Student: The target is the protein ApaG. Which part of it does our 76-residue minibinder cover?

Target sequence: MINSPRVCIQVQSVYIEAQSSPDDERYVFAYTVTIRNLGRAPVQLLGRYWLITNGHGRETEVQGEGVVGVQPRIAPGEEYQYTSGAVIETPLGTMQGHYEMIDENGDAFTIDIPVFRLAVPTLIH

Starting binder: DKTIEQYMELIDLAIIFMEQYERNGDEESKEIARRLLPILRRLRETVERDGSLTEEEKEEVERAFREAMEVVLRNQ

The two are predicted to dock like this:
Amino acid sequence: MINSPRVCIQVQSVYIEAQSSPDDERYVFAYTVTIRNLGRAPVQLLGRYWLITNGHGRETEVQGEGVVGVQPRIAPGEEYQYTSGAVIETPLGTMQGHYEMIDENGDAFTIDIPVFRLAVPTLIH
Amino acid sequence: DKTIEQYMELIDLAIIFMEQYERNGDEESKEIARRLLPILRRLRETVERDGSLTEEEKEEVERAFREAMEVVLRNQ
Repeated sequence: MINSPRVCIQVQSVYIEAQSSPDDERYVFAYTVTIRNLGRAPVQLLGRYWLITNGHGRETEVQGEGVVGVQPRIAPGEEYQYTSGAVIETPLGTMQGHYEMIDENGDAFTIDIPVFRLAVPTLIH
Repeated sequence: DKTIEQYMELIDLAIIFMEQYERNGDEESKEIARRLLPILRRLRETVERDGSLTEEEKEEVERAFREAMEVVLRNQ
């Protein structure tokens, strides 16, 4: 409890119509992740895991080191923001996962990425 | 038919993608970023100055965004 890392994750996504082709079942999204260090010591992101689920329930897993080519070290009270992309076969799907992090002592911990929707805007209508 | 605002959004997003990989990408991704960023920045300046793009410039935006997105998806 005391000295537990406090990291907050926020994600916003946007549909990229220009690169999508519904006739080819290709729906392209960009997503921006904001990672805030609310704790009192630095943390470092080492890896990511994503579970991407399309509207048919098909799951795709992504795992790798870092994000966008970097393993950012995030000082107390600071944030790291990056933007990346995903492609699904349906106009609606979800993403969720976790980051693998390391605290100032070299101890590993994970931070869940809350599920968020990938959706073509006209579906709400 | 995209509006000029939609083209600006594509340009801005492609710049965000390419700046990330110019700094931190593998050598292939950095090479692509170095080539695309001057093109994207010129196109952005054109939209800011003129409020419009020629048909050739619109095609340039779409090609540049497609290339940028290929880098992004390869590194997803």

Tutor: A patch of strands and adjoining loops, which it meets mainly through helices 1 and 3. Every structure and verdict here comes from computational predictions of the interface, not from measured affinities. Each mutant is built on the running best and compared with it.

Student: Take the substitution E60→Q in the binder's helix 3. The glutamate has no stable contact with the target.

Tutor: It is predicted to be neutral. Glutamine finds no partner either, which probably explains it, although binder L73 gains contact with target G85. The starting design stays.

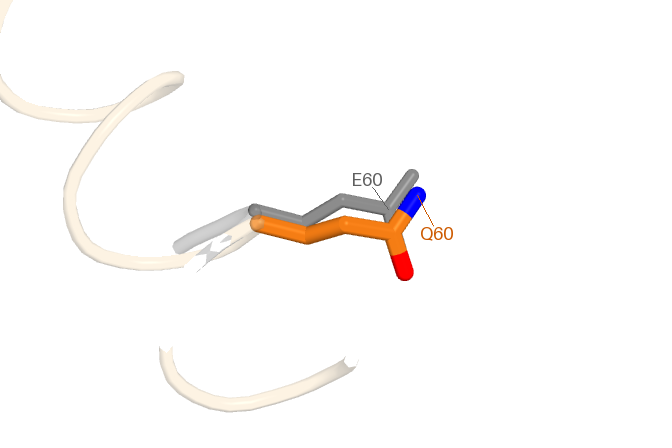
E60→Q, with no target residue near enough to draw; close-ups show old side chains gray, new ones orange and target residues blue. Throughout, dashed lines are the polar contacts of just the one model drawn; the text goes by what most predictions agree on, which may be fewer bonds.

Student: What about M69→I, L73→W and N75→E together? In helix 3, M69 touches target V28 and G85, L73 touches target A86 and V87, and N75's backbone hydrogen-bonds to target R48.

Tutor: The prediction is strongly deleterious, and the binder cannot be placed reliably. Tryptophan may be too bulky, but no single substitution can be blamed.

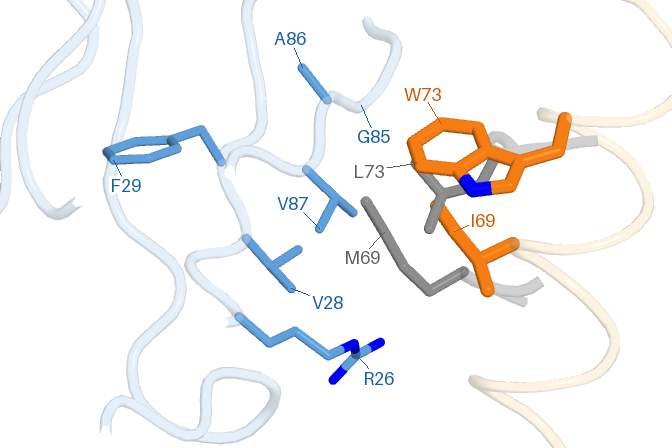
L73→W and M69→I near target V28, G85, A86 and V87.

Student: And Q76→H? This terminal residue rests on target V62, its backbone hydrogen-bonded to target R48.

Tutor: That is predicted to be deleterious. Histidine keeps both interactions, so the contacts don't explain the decline.

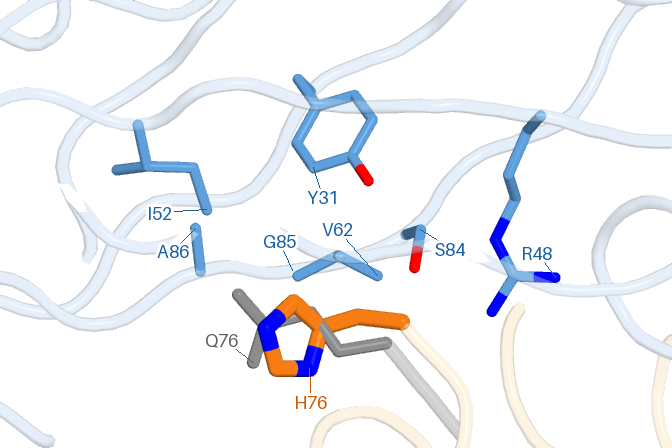
Q76→H near target R48, I52 and V62.

Student: Suppose L73→K replaces the leucine lying against target A86 and V87.

Tutor: It comes out strongly deleterious. Lysine only grazes target V87, and its charge probably suits this nonpolar patch poorly.

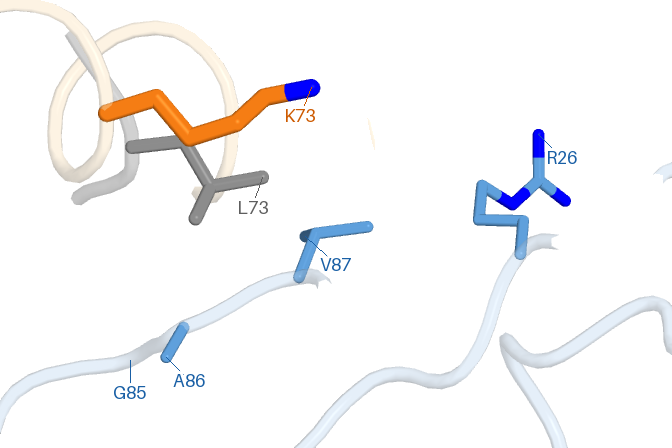
L73→K beside target A86 and V87.

Student: V72, also in helix 3, sits against target S84. What does V72→I do?

Tutor: The predicted effect is deleterious. Isoleucine still meets target S84, but binder L73 loses target A86, suggesting that the extra bulk disturbs neighboring packing.

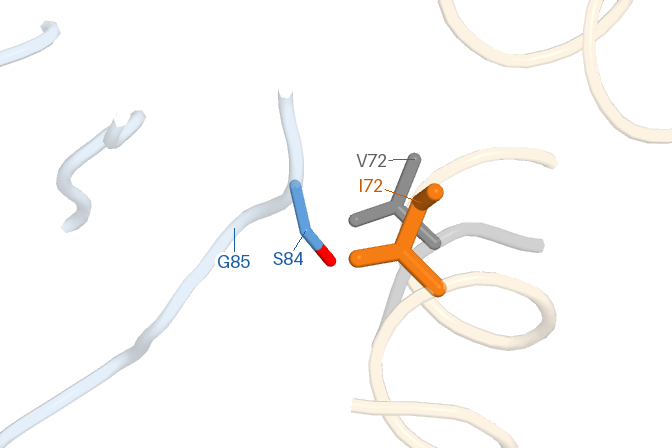
V72→I beside target S84 and G85.

Student: How about F17→L, N24→R and V72→Y? In helix 1, F17 covers target T83 and S84, and N24 meets target G69 and V70. V72 touches target S84.

Tutor: Together they are predicted to be strongly deleterious. No dependable binding arrangement emerges, so the cause remains open.

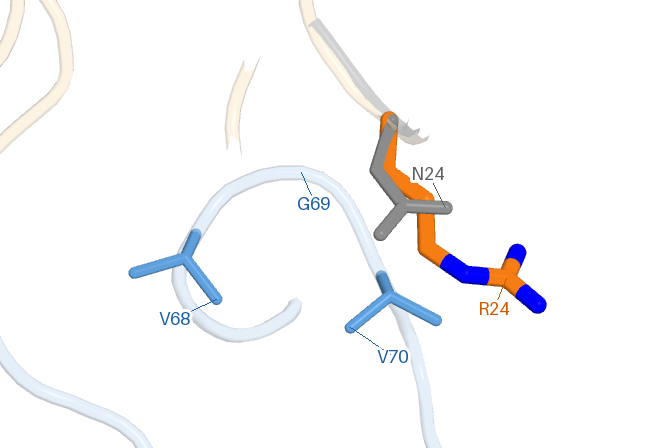
N24→R, overlaid on the earlier design's pose, near target V68, G69 and V70.

Student: L10 in helix 1 leans on target A18. What happens with L10→F?

Tutor: It is predicted to be deleterious. The ring keeps that contact and binder L73 gains target G85, but binder L13 loses target A30. The larger side chain may shift how the helix sits.

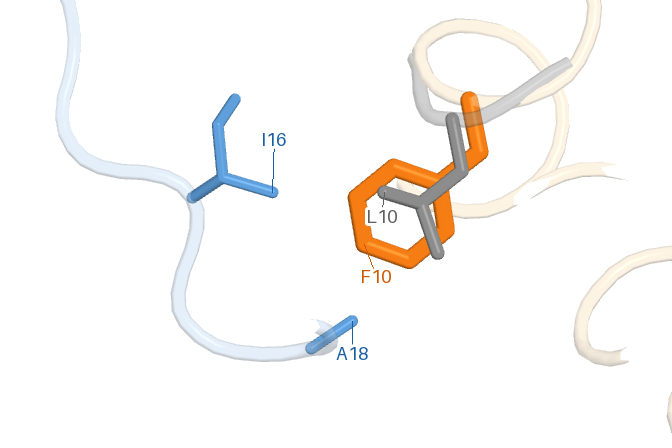
L10→F near target I16 and A18.

Student: Consider Q20→Y, R66→E and M69→L. Q20, in helix 1, touches target V68 and hydrogen-bonds to the backbone of target T83. R66 brushes target Q19, and M69 meets target V28 and G85.

Tutor: Strongly deleterious, by the prediction, with no trustworthy placement of the binder. Losing glutamine's hydrogen bond could contribute, but its effect isn't isolated.

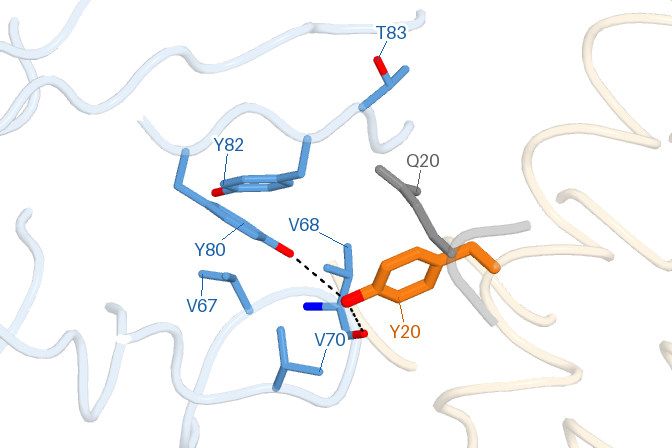
Q20→Y near target V68, Y82 and T83.

Student: And K2→I, in the binder's opening loop, where lysine lies against target A18?

Tutor: This is predicted to be beneficial and becomes the running best. Isoleucine touches the same alanine, whose methyl group plausibly prefers a nonpolar neighbor to a charged one.

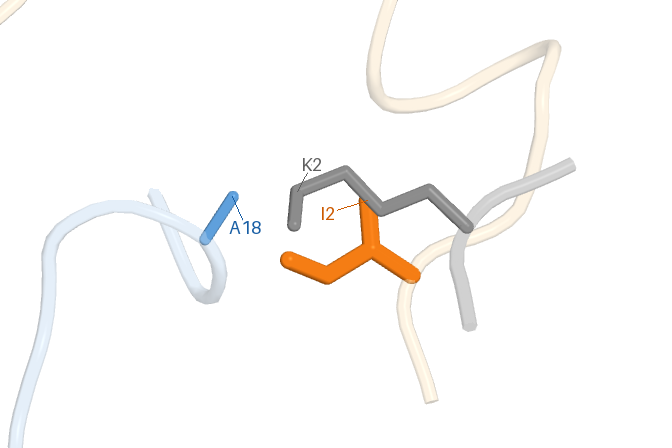
K2→I beside target A18.

Student: With I2 in place, what about Q76→I, at the residue contacting target R48 and V62?

Tutor: The mutant is predicted to be deleterious. Both contacts persist, while a distant hydrogen bond from binder Q6 to target E17 disappears. Whether that is the cause is unclear.

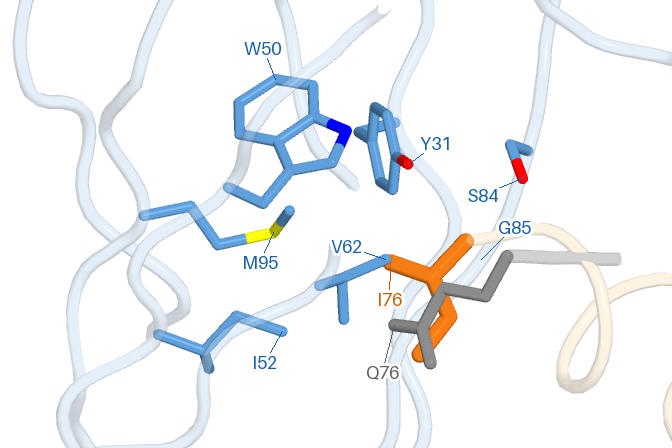
Q76→I near target W50, I52 and V62.

Student: In the running best, M69 rests on target G85. How does M69→K fare?

Tutor: It comes out deleterious. Lysine hydrogen-bonds to target Q19 and touches target V28, but it also approaches target R26. Repulsion between the positive charges may outweigh the gains.

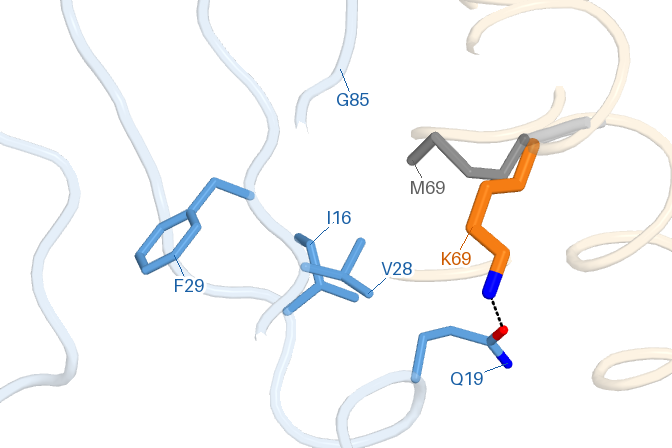
M69→K near target Q19, V28 and G85.

Student: What of N24→S, F65→Y and N75→H? N24 touches target G69 and V70, F65 in helix 3 touches target I16 and Q19, and N75's backbone bonds to target R48.

Tutor: The combination is predicted to be strongly deleterious. Serine loses target V70 and tyrosine loses target I16, although histidine keeps the bond and binder G25 gains a backbone hydrogen bond with target G69. Reduced nonpolar packing is a plausible cause, but the blame can't be divided.

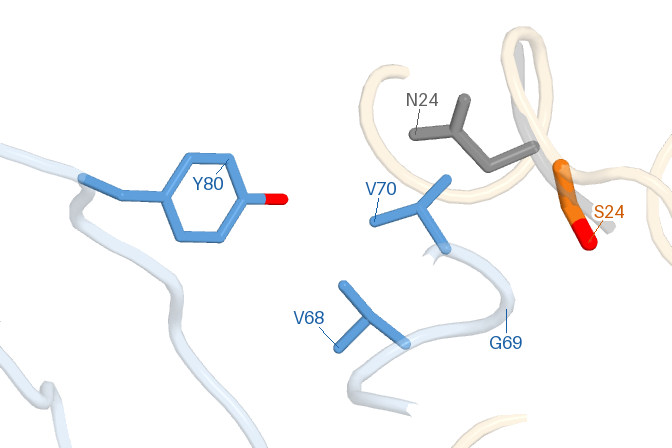
N24→S beside target V68, G69 and V70.

Student: R66 in helix 3 only skims target Q19. What follows from R66→D?

Tutor: A deleterious prediction. Aspartate skims the same residue, so contacts offer no explanation, though it is generally a poorer helix former.

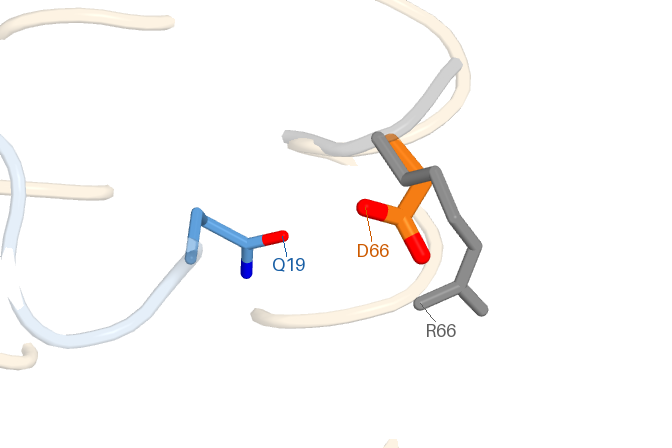
R66→D near target Q19.

Student: And E9→Q, in helix 1, where glutamate has no lasting target contact?

Tutor: It is predicted to be beneficial, and joins I2 in the running best. Glutamine lightly brushes target V14 and Y15. Removing a negative charge may matter more than such faint contact.

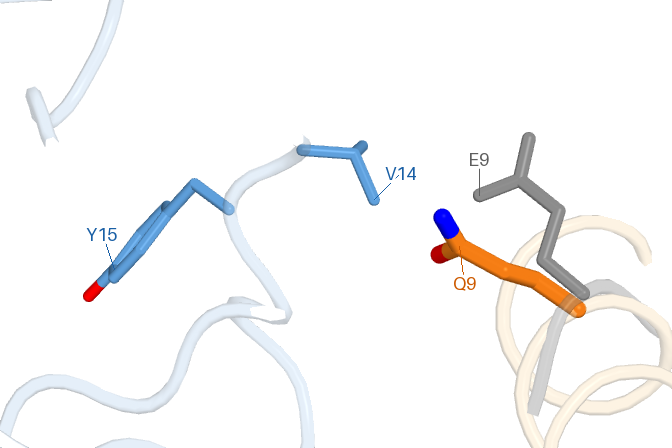
E9→Q near target V14 and Y15.

Student: What does Q76→I do on this background? The glutamine still contacts target R48 and V62.

Tutor: Again the prediction is deleterious, with both contacts retained. No other contact is lost this time, so the earlier loss of binder Q6's bond is unlikely to be the whole explanation.

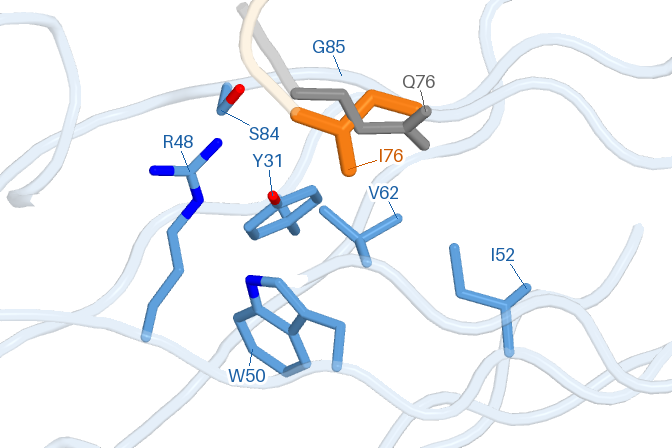
Q76→I near target R48, I52 and V62.

Student: How about F17→W, at the ring covering target T83 and S84?

Tutor: That is predicted to be neutral, so it isn't kept. Tryptophan retains both contacts and hydrogen-bonds to the backbone of target S84. Binder M69 gains target V28 while binder F65 loses target I16, so the changes may cancel.

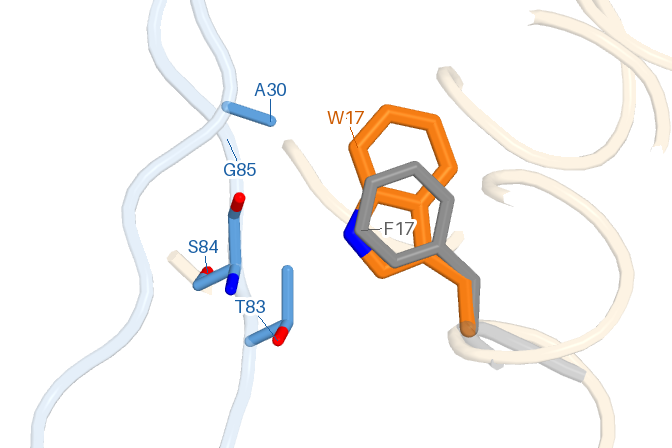
F17→W near target A30, T83 and S84.

Student: L10 now touches target A18 and Q19. What about L10→I?

Tutor: The predicted effect is deleterious. Isoleucine keeps only target A18. Since phenylalanine also fares worse, leucine's particular shape seems to matter.

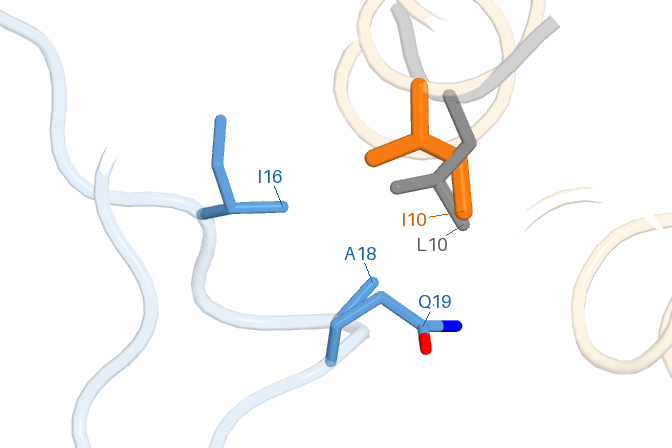
L10→I near target I16, A18 and Q19.

Student: Y21 in helix 1 lies against target V68. And Y21→F?

Tutor: It is predicted to be neutral, and tyrosine stays. The ring still meets target V68, suggesting that the hydroxyl adds little.

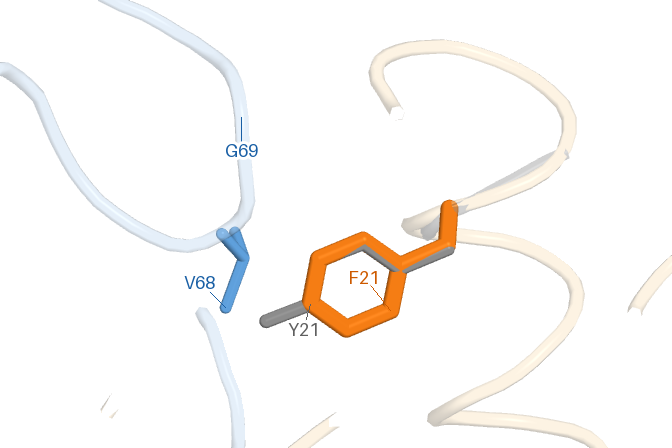
Y21→F beside target V68 and G69.

Student: What about L13→V, F17→W and E62→A together? L13 in helix 1 touches target I16 and A30, F17 covers target T83 and S84, and E62 in helix 3 grazes target Q19.

Tutor: They are predicted to be beneficial, and all three are kept. Valine only brushes leucine's partners, while tryptophan adds target A30 and the backbone bond to target S84. Alanine still grazes target Q19. Binder Q9, I16 and M69 gain packing against target I16, T83 and V28, respectively. Since F17→W alone is neutral, the smaller valine may make room for it, but E62→A could also contribute.

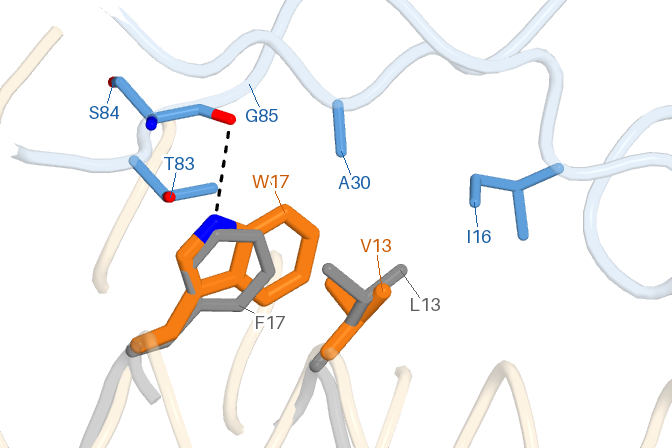
F17→W and L13→V near target I16, A30, T83 and S84.

Student: Which design is best overall?

Tutor: That one, carrying K2→I, E9→Q, L13→V, F17→W and E62→A. Against the start, the set is predicted to be strongly beneficial, and the interface is modelled with confidence.

Final binder: DITIEQYMQLIDVAIIWMEQYERNGDEESKEIARRLLPILRRLRETVERDGSLTEEEKEEVARAFREAMEVVLRNQ

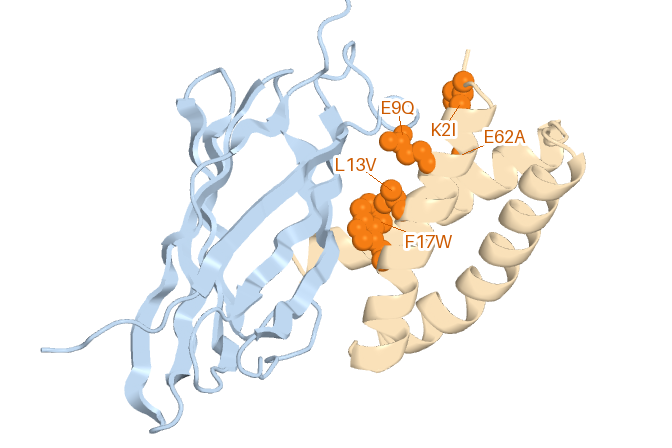
The final complex, with the target pale blue, the binder pale orange and side chains differing from the start as orange spheres.

Student: So what does this target want from a binder?

Tutor: The predictions favor closely fitted nonpolar side chains: binder I2 and L10 against target A18, F65 against target I16, M69 against target V28, V72 against target S84, and L73 against target V87. Either tyrosine or phenylalanine serves at binder position 21, and tryptophan at 17 is favored in the company of V13 and A62.

Around this packing, the model has hydrogen bonds from binder W17 and Q20 to the backbone of target S84 and T83, from binder Q6 to target E17, and from the backbones of binder N75 and Q76 to target R48. Glutamine is the preferred residue among those tried at binder positions 9 and 76.

The predictions disfavor lysine at binder positions 69 and 73, aspartate at 66, phenylalanine at 10, and even the seemingly conservative isoleucine at 10 or 72.